Interviewer: The binder covers a patch of helices and loops on 4-oxalocrotonate tautomerase from Alphaproteobacteria.

The target sequence is MPMINVTAPEGALDQASQDTLLKRATETLLKWEGAPLDNALIRASAWSYYHEVPAQSFYVGGEVAQAPKFRIEITTPEGVLDDQKRAGLVADIGKIVDEVIGKAGAGYNHWVLLSEIKDGGWGVAGGITRLADLRAAAQG

The starting binder, a 63-residue minibinder, is SEKRREFEREKREFEKLFRKSLREAREFAAAGLADDDSFDYQIGMLINMRVLHLRQLRRKYFD

This is the structural model for those sequences.
Amino acid sequence: MPMINVTAPEGALDQASQDTLLKRATETLLKWEGAPLDNALIRASAWSYYHEVPAQSFYVGGEVAQAPKFRIEITTPEGVLDDQKRAGLVADIGKIVDEVIGKAGAGYNHWVLLSEIKDGGWGVAGGITRLADLRAAAQG
Amino acid sequence: SEKRREFEREKREFEKLFRKSLREAREFAAAGLADDDSFDYQIGMLINMRVLHLRQLRRKYFD
Repeated sequence: MPMINVTAPEGALDQASQDTLLKRATETLLKWEGAPLDNALIRASAWSYYHEVPAQSFYVGGEVAQAPKFRIEITTPEGVLDDQKRAGLVADIGKIVDEVIGKAGAGYNHWVLLSEIKDGGWGVAGGITRLADLRAAAQG
Repeated sequence: SEKRREFEREKREFEKLFRKSLREAREFAAAGLADDDSFDYQIGMLINMRVLHLRQLRRKYFD
């Protein structure tokens, strides 16, 4: 069920870097959700998008930005991650971004926004999927 | 019929993948890499995916 949305200005990453960022971000998210990285079905449940905005449409401090920055939005069902897992996930994303863009040091170059969907807010194939129901199915 | 044979083949292939995926999730948790709530979530996700996949497979061959 998890989803990742990355937003960046046009030209911030080439295709190979986009592919690496989304792949590695997905893998670390699944790790913090308690999933094996090689599980094909679990990987199929994790969706991600890379969104480009026109280069002149990204602003910092009210001005058109001179350097790219990345907004990384991660969405999980409420109750899947706790505070410790969220902290670990944010740290891992920071390392991945540093490796992908090749810049020295921690960049003030990305934000990670962690959103939780309240119970009853996530539809799958025309039906509402509830965390309690998924966990109950695991017991039965 | 040919449709029935193809359905049964695809069903067997998916159920093999599902059983493999259950085993991998159990091994991951047994290694201490998933807590109980995370494990239950992952297993529940796999079961839900199986239900939806089999429904779609029946529509493909019999609708």

What does that surface offer?

Designer: Hydrophobic side chains, including target L41, I42, L131 and L134, alongside polar ones such as N39, K85 and R135. Two binder helices lie across them. All structures and binding effects here are computed, not measured.

Interviewer: If the binder carried I43S+L46M, would binding get stronger?

Designer: No, predicted binding stays about the same. Serine at 43 mostly lets go of target A138, while methionine at 46 keeps leucine's contacts with target L41 and I42. The starting design stays.

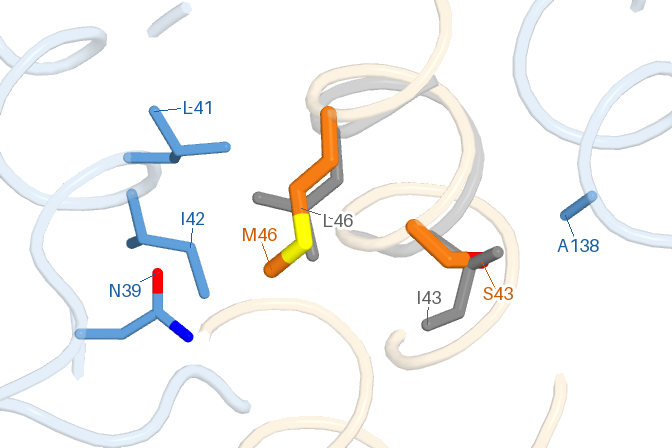
I43S+L46M near target L41, I42 and A138, with old side chains gray, new ones orange and target residues blue. Only one of the repeated predictions is pictured each time, with dashes for its possible hydrogen bonds; a bond that most other predictions lack is treated as absent in the text.

Interviewer: Characterise the effect of F28Y+D40Q+G44F.

Designer: Unfavourable: modelled binding suffers. Tyrosine adds a hydrogen bond to the target's A35 backbone, and phenylalanine reaches target L131 and L134. But position 40 loses target R135, A138 and Q139, and binder D37 also leaves R135. Those losses may outweigh the gains.

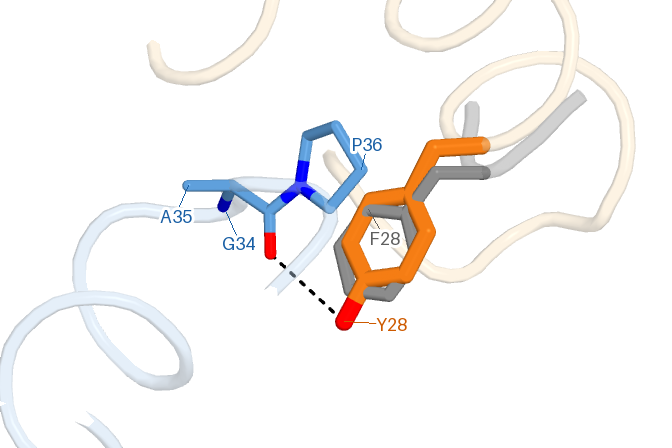
F28Y beside target G34, A35 and P36.

Interviewer: Before I order S21F+F28S+Q42H, does it hurt binding?

Designer: Yes, predicted binding suffers badly. Position 21 loses its side-chain hydrogen bond to target N39, position 28 loses the ring covering target G34 to P36, and histidine drops glutamine's bond to the target's E33 backbone. Binder F14 and L17 also leave target L41.

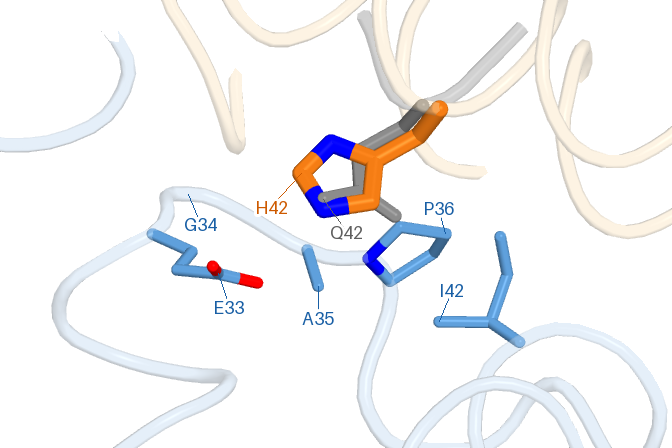
Q42H near target E33, A35, P36 and I42.

Interviewer: Does E24Y+A25D make this a better binder?

Designer: No, a worse one in the prediction. Both positions previously only grazed the target. Now tyrosine rests against target D38 and aspartate hydrogen-bonds to target N39. These gains don't explain the decline, though added negative charge near D38 might.

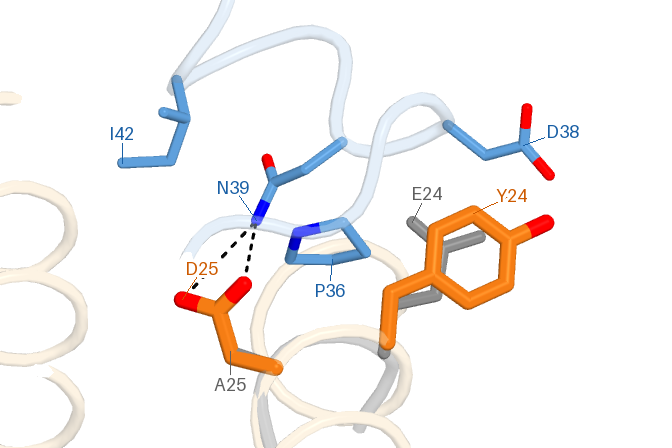
E24Y+A25D near target P36, D38 and N39.

Interviewer: With E24N+M45L, would binding get stronger?

Designer: Yes, it is predicted to strengthen, making this the best design so far. Unlike glutamate, the shorter, neutral asparagine hydrogen-bonds to target D38 and N39 and touches P36. Leucine keeps methionine's contacts with target M1 and L134. The new bonds are a plausible cause, but the replacements aren't separated.

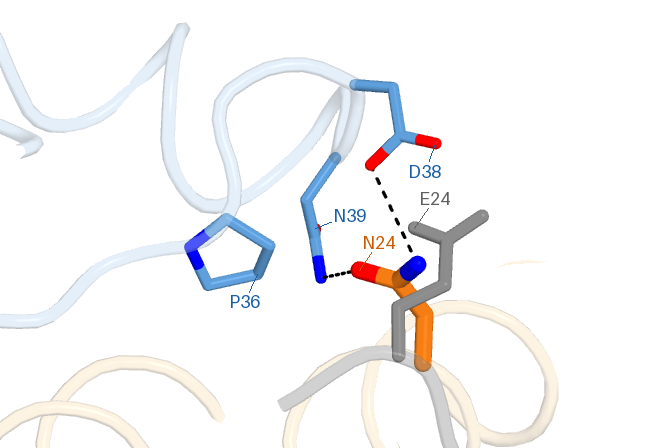
E24N beside target P36, D38 and N39.

Interviewer: How would you characterise F18Y+K20A+I47K?

Designer: Favourable: computed binding improves, and all three carry forward. Tyrosine stays against target L41, and position 20 has no lasting contact either way. Lysine retains isoleucine's contact with target A137 and adds hydrogen bonds to the backbone of A137 and G140, perhaps because its long, charged side chain suits a helix end.

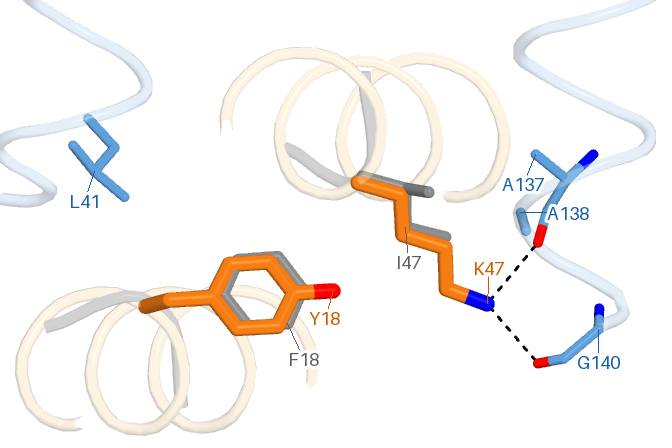
I47K+F18Y with target L41, A137 and G140.

Interviewer: Does L45E+R55E hurt binding?

Designer: Yes, predicted binding falls sharply, and the variant has no reliable placement on the target. Leucine lay against target M1 and L134, and arginine bonded to the target's A125 backbone. An acid probably suits neither spot, but there are no trustworthy new contacts to check.

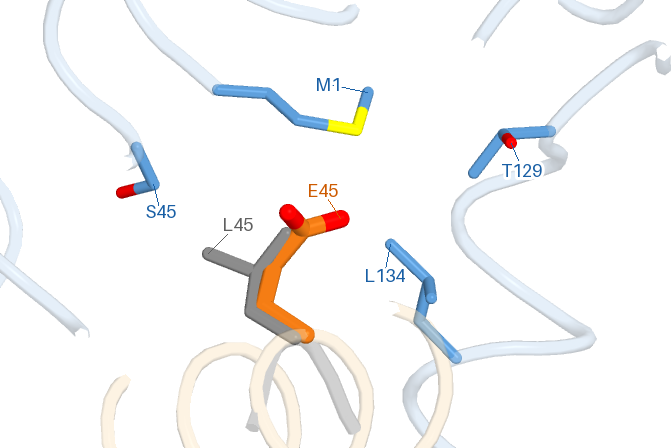
L45E laid onto the earlier design's pose, near target M1, S45 and L134.

Interviewer: Is the binder better with L46A+M49F?

Designer: No, it is predicted to be much worse. Alanine loses leucine's contact with target I42 and scarcely reaches L41, while phenylalanine touches L41 as methionine did. The larger ring apparently cannot make up for the missing leucine, or fits poorly itself.

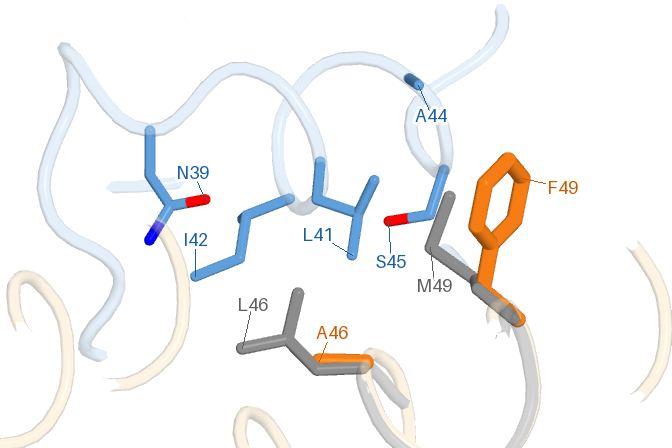
M49F+L46A near target L41, I42 and A44.

Interviewer: Would N24Q+D37E+L45E strengthen binding?

Designer: No, modelled binding weakens instead. The longer glutamine keeps a bond to target N39 but loses D38 and P36. Position 37 holds target R135 as before. Glutamate at 45 bonds to the target's M1 backbone but gives up L134, probably a poor trade in hydrophobic surroundings.

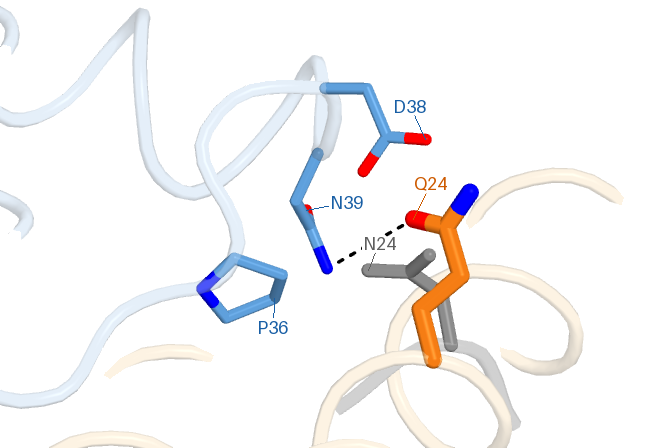
N24Q beside target P36, D38 and N39.

Interviewer: Characterise the effect of Y18I+N24D+Y41H.

Designer: Strongly unfavourable in the prediction. Isoleucine still meets target L41, but aspartate loses the bond to target D38, a fellow acid. Histidine, smaller and more polar than tyrosine, keeps target V80 while losing L131, L134 and the bond to M1. Either loss could matter.

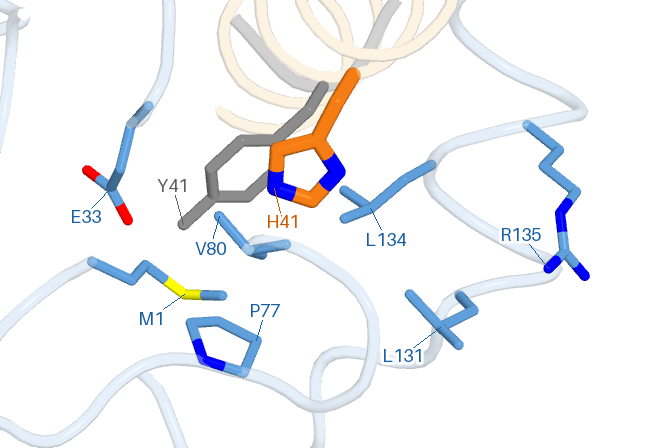
Y41H among target M1, V80, L131 and L134.

Interviewer: Before I order D40N+Q42E+L45V, does it hurt?

Designer: Yes, computed binding suffers. Asparagine loses aspartate's hydrogen bond to target Q139. Glutamate replaces a bond to the target's E33 backbone with a like charge near that residue. Valine seems too short, only brushing target M1 and L134.

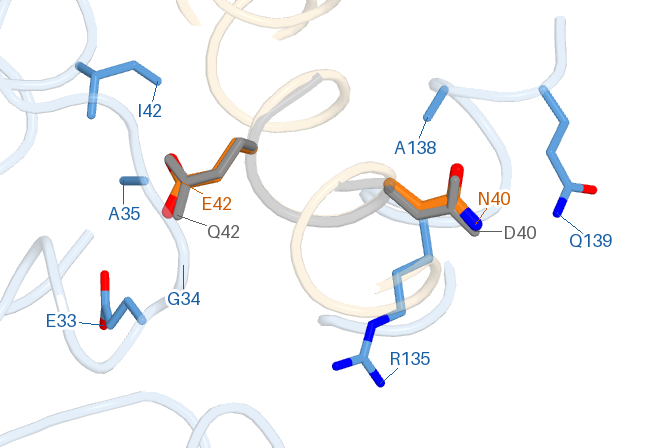
D40N+Q42E with target E33, R135 and Q139.

Interviewer: Does S38A+N48Q make a better binder?

Designer: Yes, by prediction, and it becomes the best design so far. Glutamine keeps asparagine's contact with target L134 and reaches far enough to hydrogen-bond to T129. Alanine gives up serine's bond to target K85, and binder Y41 and Q42 lose their bonds to the target backbone. The T129 bond may help, but the contacts don't fully explain the gain.

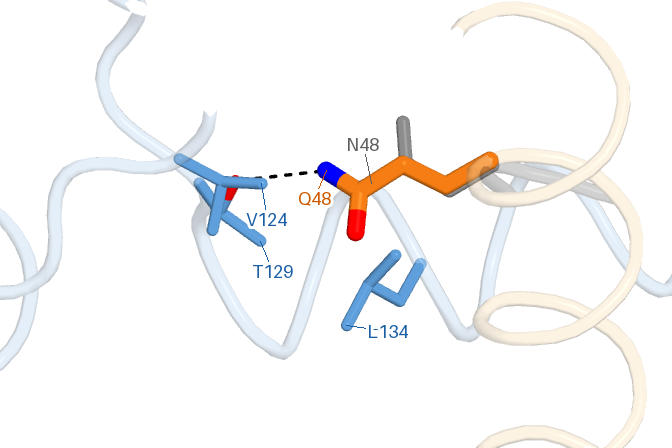
N48Q near target V124, T129 and L134.

Interviewer: If the binder carried D37Q+D40S, would binding strengthen?

Designer: No, it is expected to stay about the same, so neither is kept. Position 37 retains its backbone-mediated hydrogen bond with target R135. Serine at 40 still touches R135 but loses A138 and Q139. Neither negative charge appears essential.

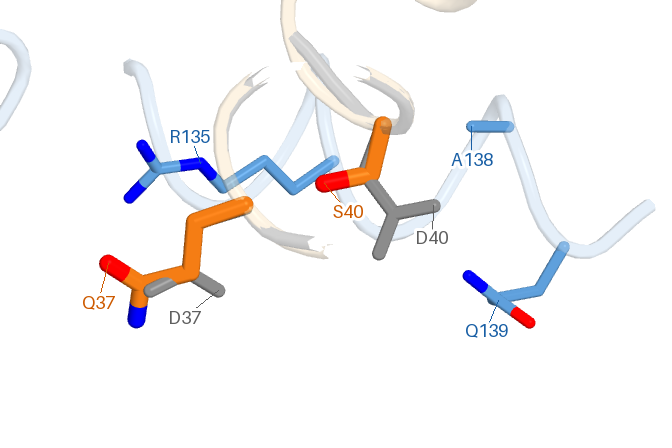
D40S+D37Q beside target R135, A138 and Q139.

Interviewer: What is the effect of L45F+M49D?

Designer: Unfavourable: predicted binding drops. Phenylalanine keeps target M1 but trades L134 for target S45. Aspartate loses methionine's contact with target A44 and hardly reaches L41, which binder Y18 also leaves. A short acid probably covers this greasy patch poorly.

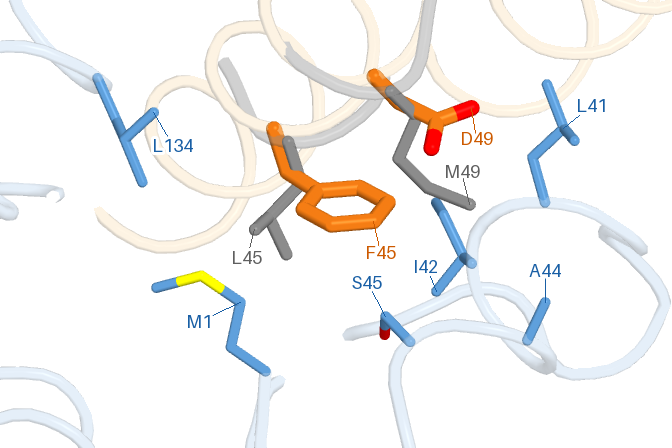
L45F+M49D near target M1, L41, A44 and L134.

Interviewer: Does F28M+K47L hurt binding?

Designer: Yes, severely in the prediction. Methionine keeps target A35 and P36 but loses G34, where a flat ring may sit better. Leucine still touches target A137 but cannot make lysine's hydrogen bonds to the backbone of A137 and G140.

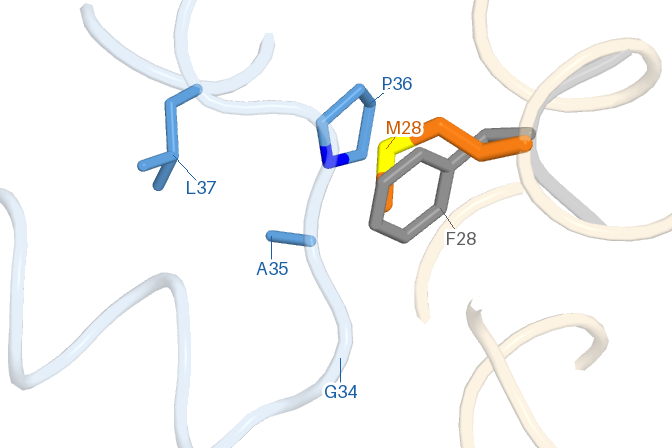
F28M against target G34, A35 and P36.

Interviewer: Does Q42L+G44V improve the binder?

Designer: No, modelled binding is far worse. Leucine meets target A35 and I42 as glutamine did, and valine reaches target L131 and L134, where glycine made little contact. Yet binder Y18, D37 and D40 lose contacts with target L41, R135 and A138, respectively. Added bulk may shift how the binder sits.

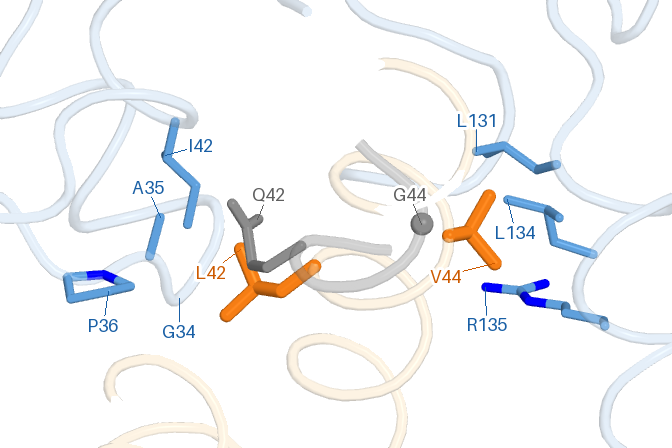
Q42L+G44V near target A35, I42, L131 and L134.

Interviewer: Would F14A+A34I+Q42N make binding stronger?

Designer: No, predicted binding weakens greatly. Alanine loses phenylalanine's contact with target L41, while isoleucine sits closer against target G34. Asparagine bonds to that glycine's backbone but gives up target A35 and I42. The lost hydrophobic contacts may count for more than the gains.

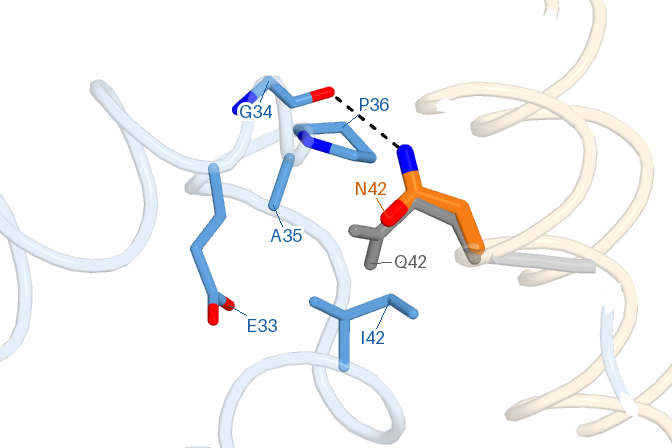
Q42N near target G34, A35 and I42.

Interviewer: Which design is best overall?

Designer: The one carrying F18Y+K20A+E24N+S38A+M45L+I47K+N48Q. It is predicted to bind far better than the start, with a confidently modelled interface.

Its sequence is SEKRREFEREKREFEKLYRASLRNAREFAAAGLADDDAFDYQIGLLKQMRVLHLRQLRRKYFD

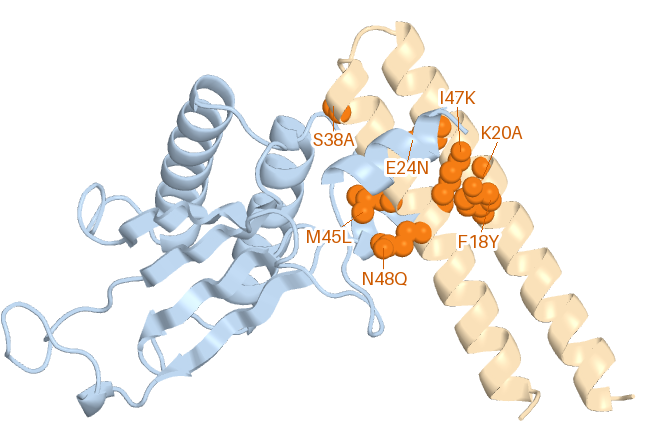
The final complex, with target pale blue, binder pale orange and changed side chains as orange spheres.

Interviewer: What does this target want from a binder?

Designer: The predictions favour broad hydrophobic cover. Binder F14, L17, Y18, L46 and M49 surround target L41, and the F28 ring lies over target G34 to P36. Binder Y41 meets target V80, L131 and L134, while leucine at 45 spans target M1 and L134.

Around those, they favour polar groups of suitable length: binder S21 and N24 at target N39, with N24 also reaching D38, Q48 at target T129, and K47 at the target's terminal backbone. Binder D35 pairs with target K85, and Q42 lies against target A35 and I42.

They disfavour shrinking the large hydrophobic side chains, placing acids at binder 45 or 49 or near target E33 and D38, and adding bulk at binder 44. Because replacements come in groups, each single-position preference remains an inference.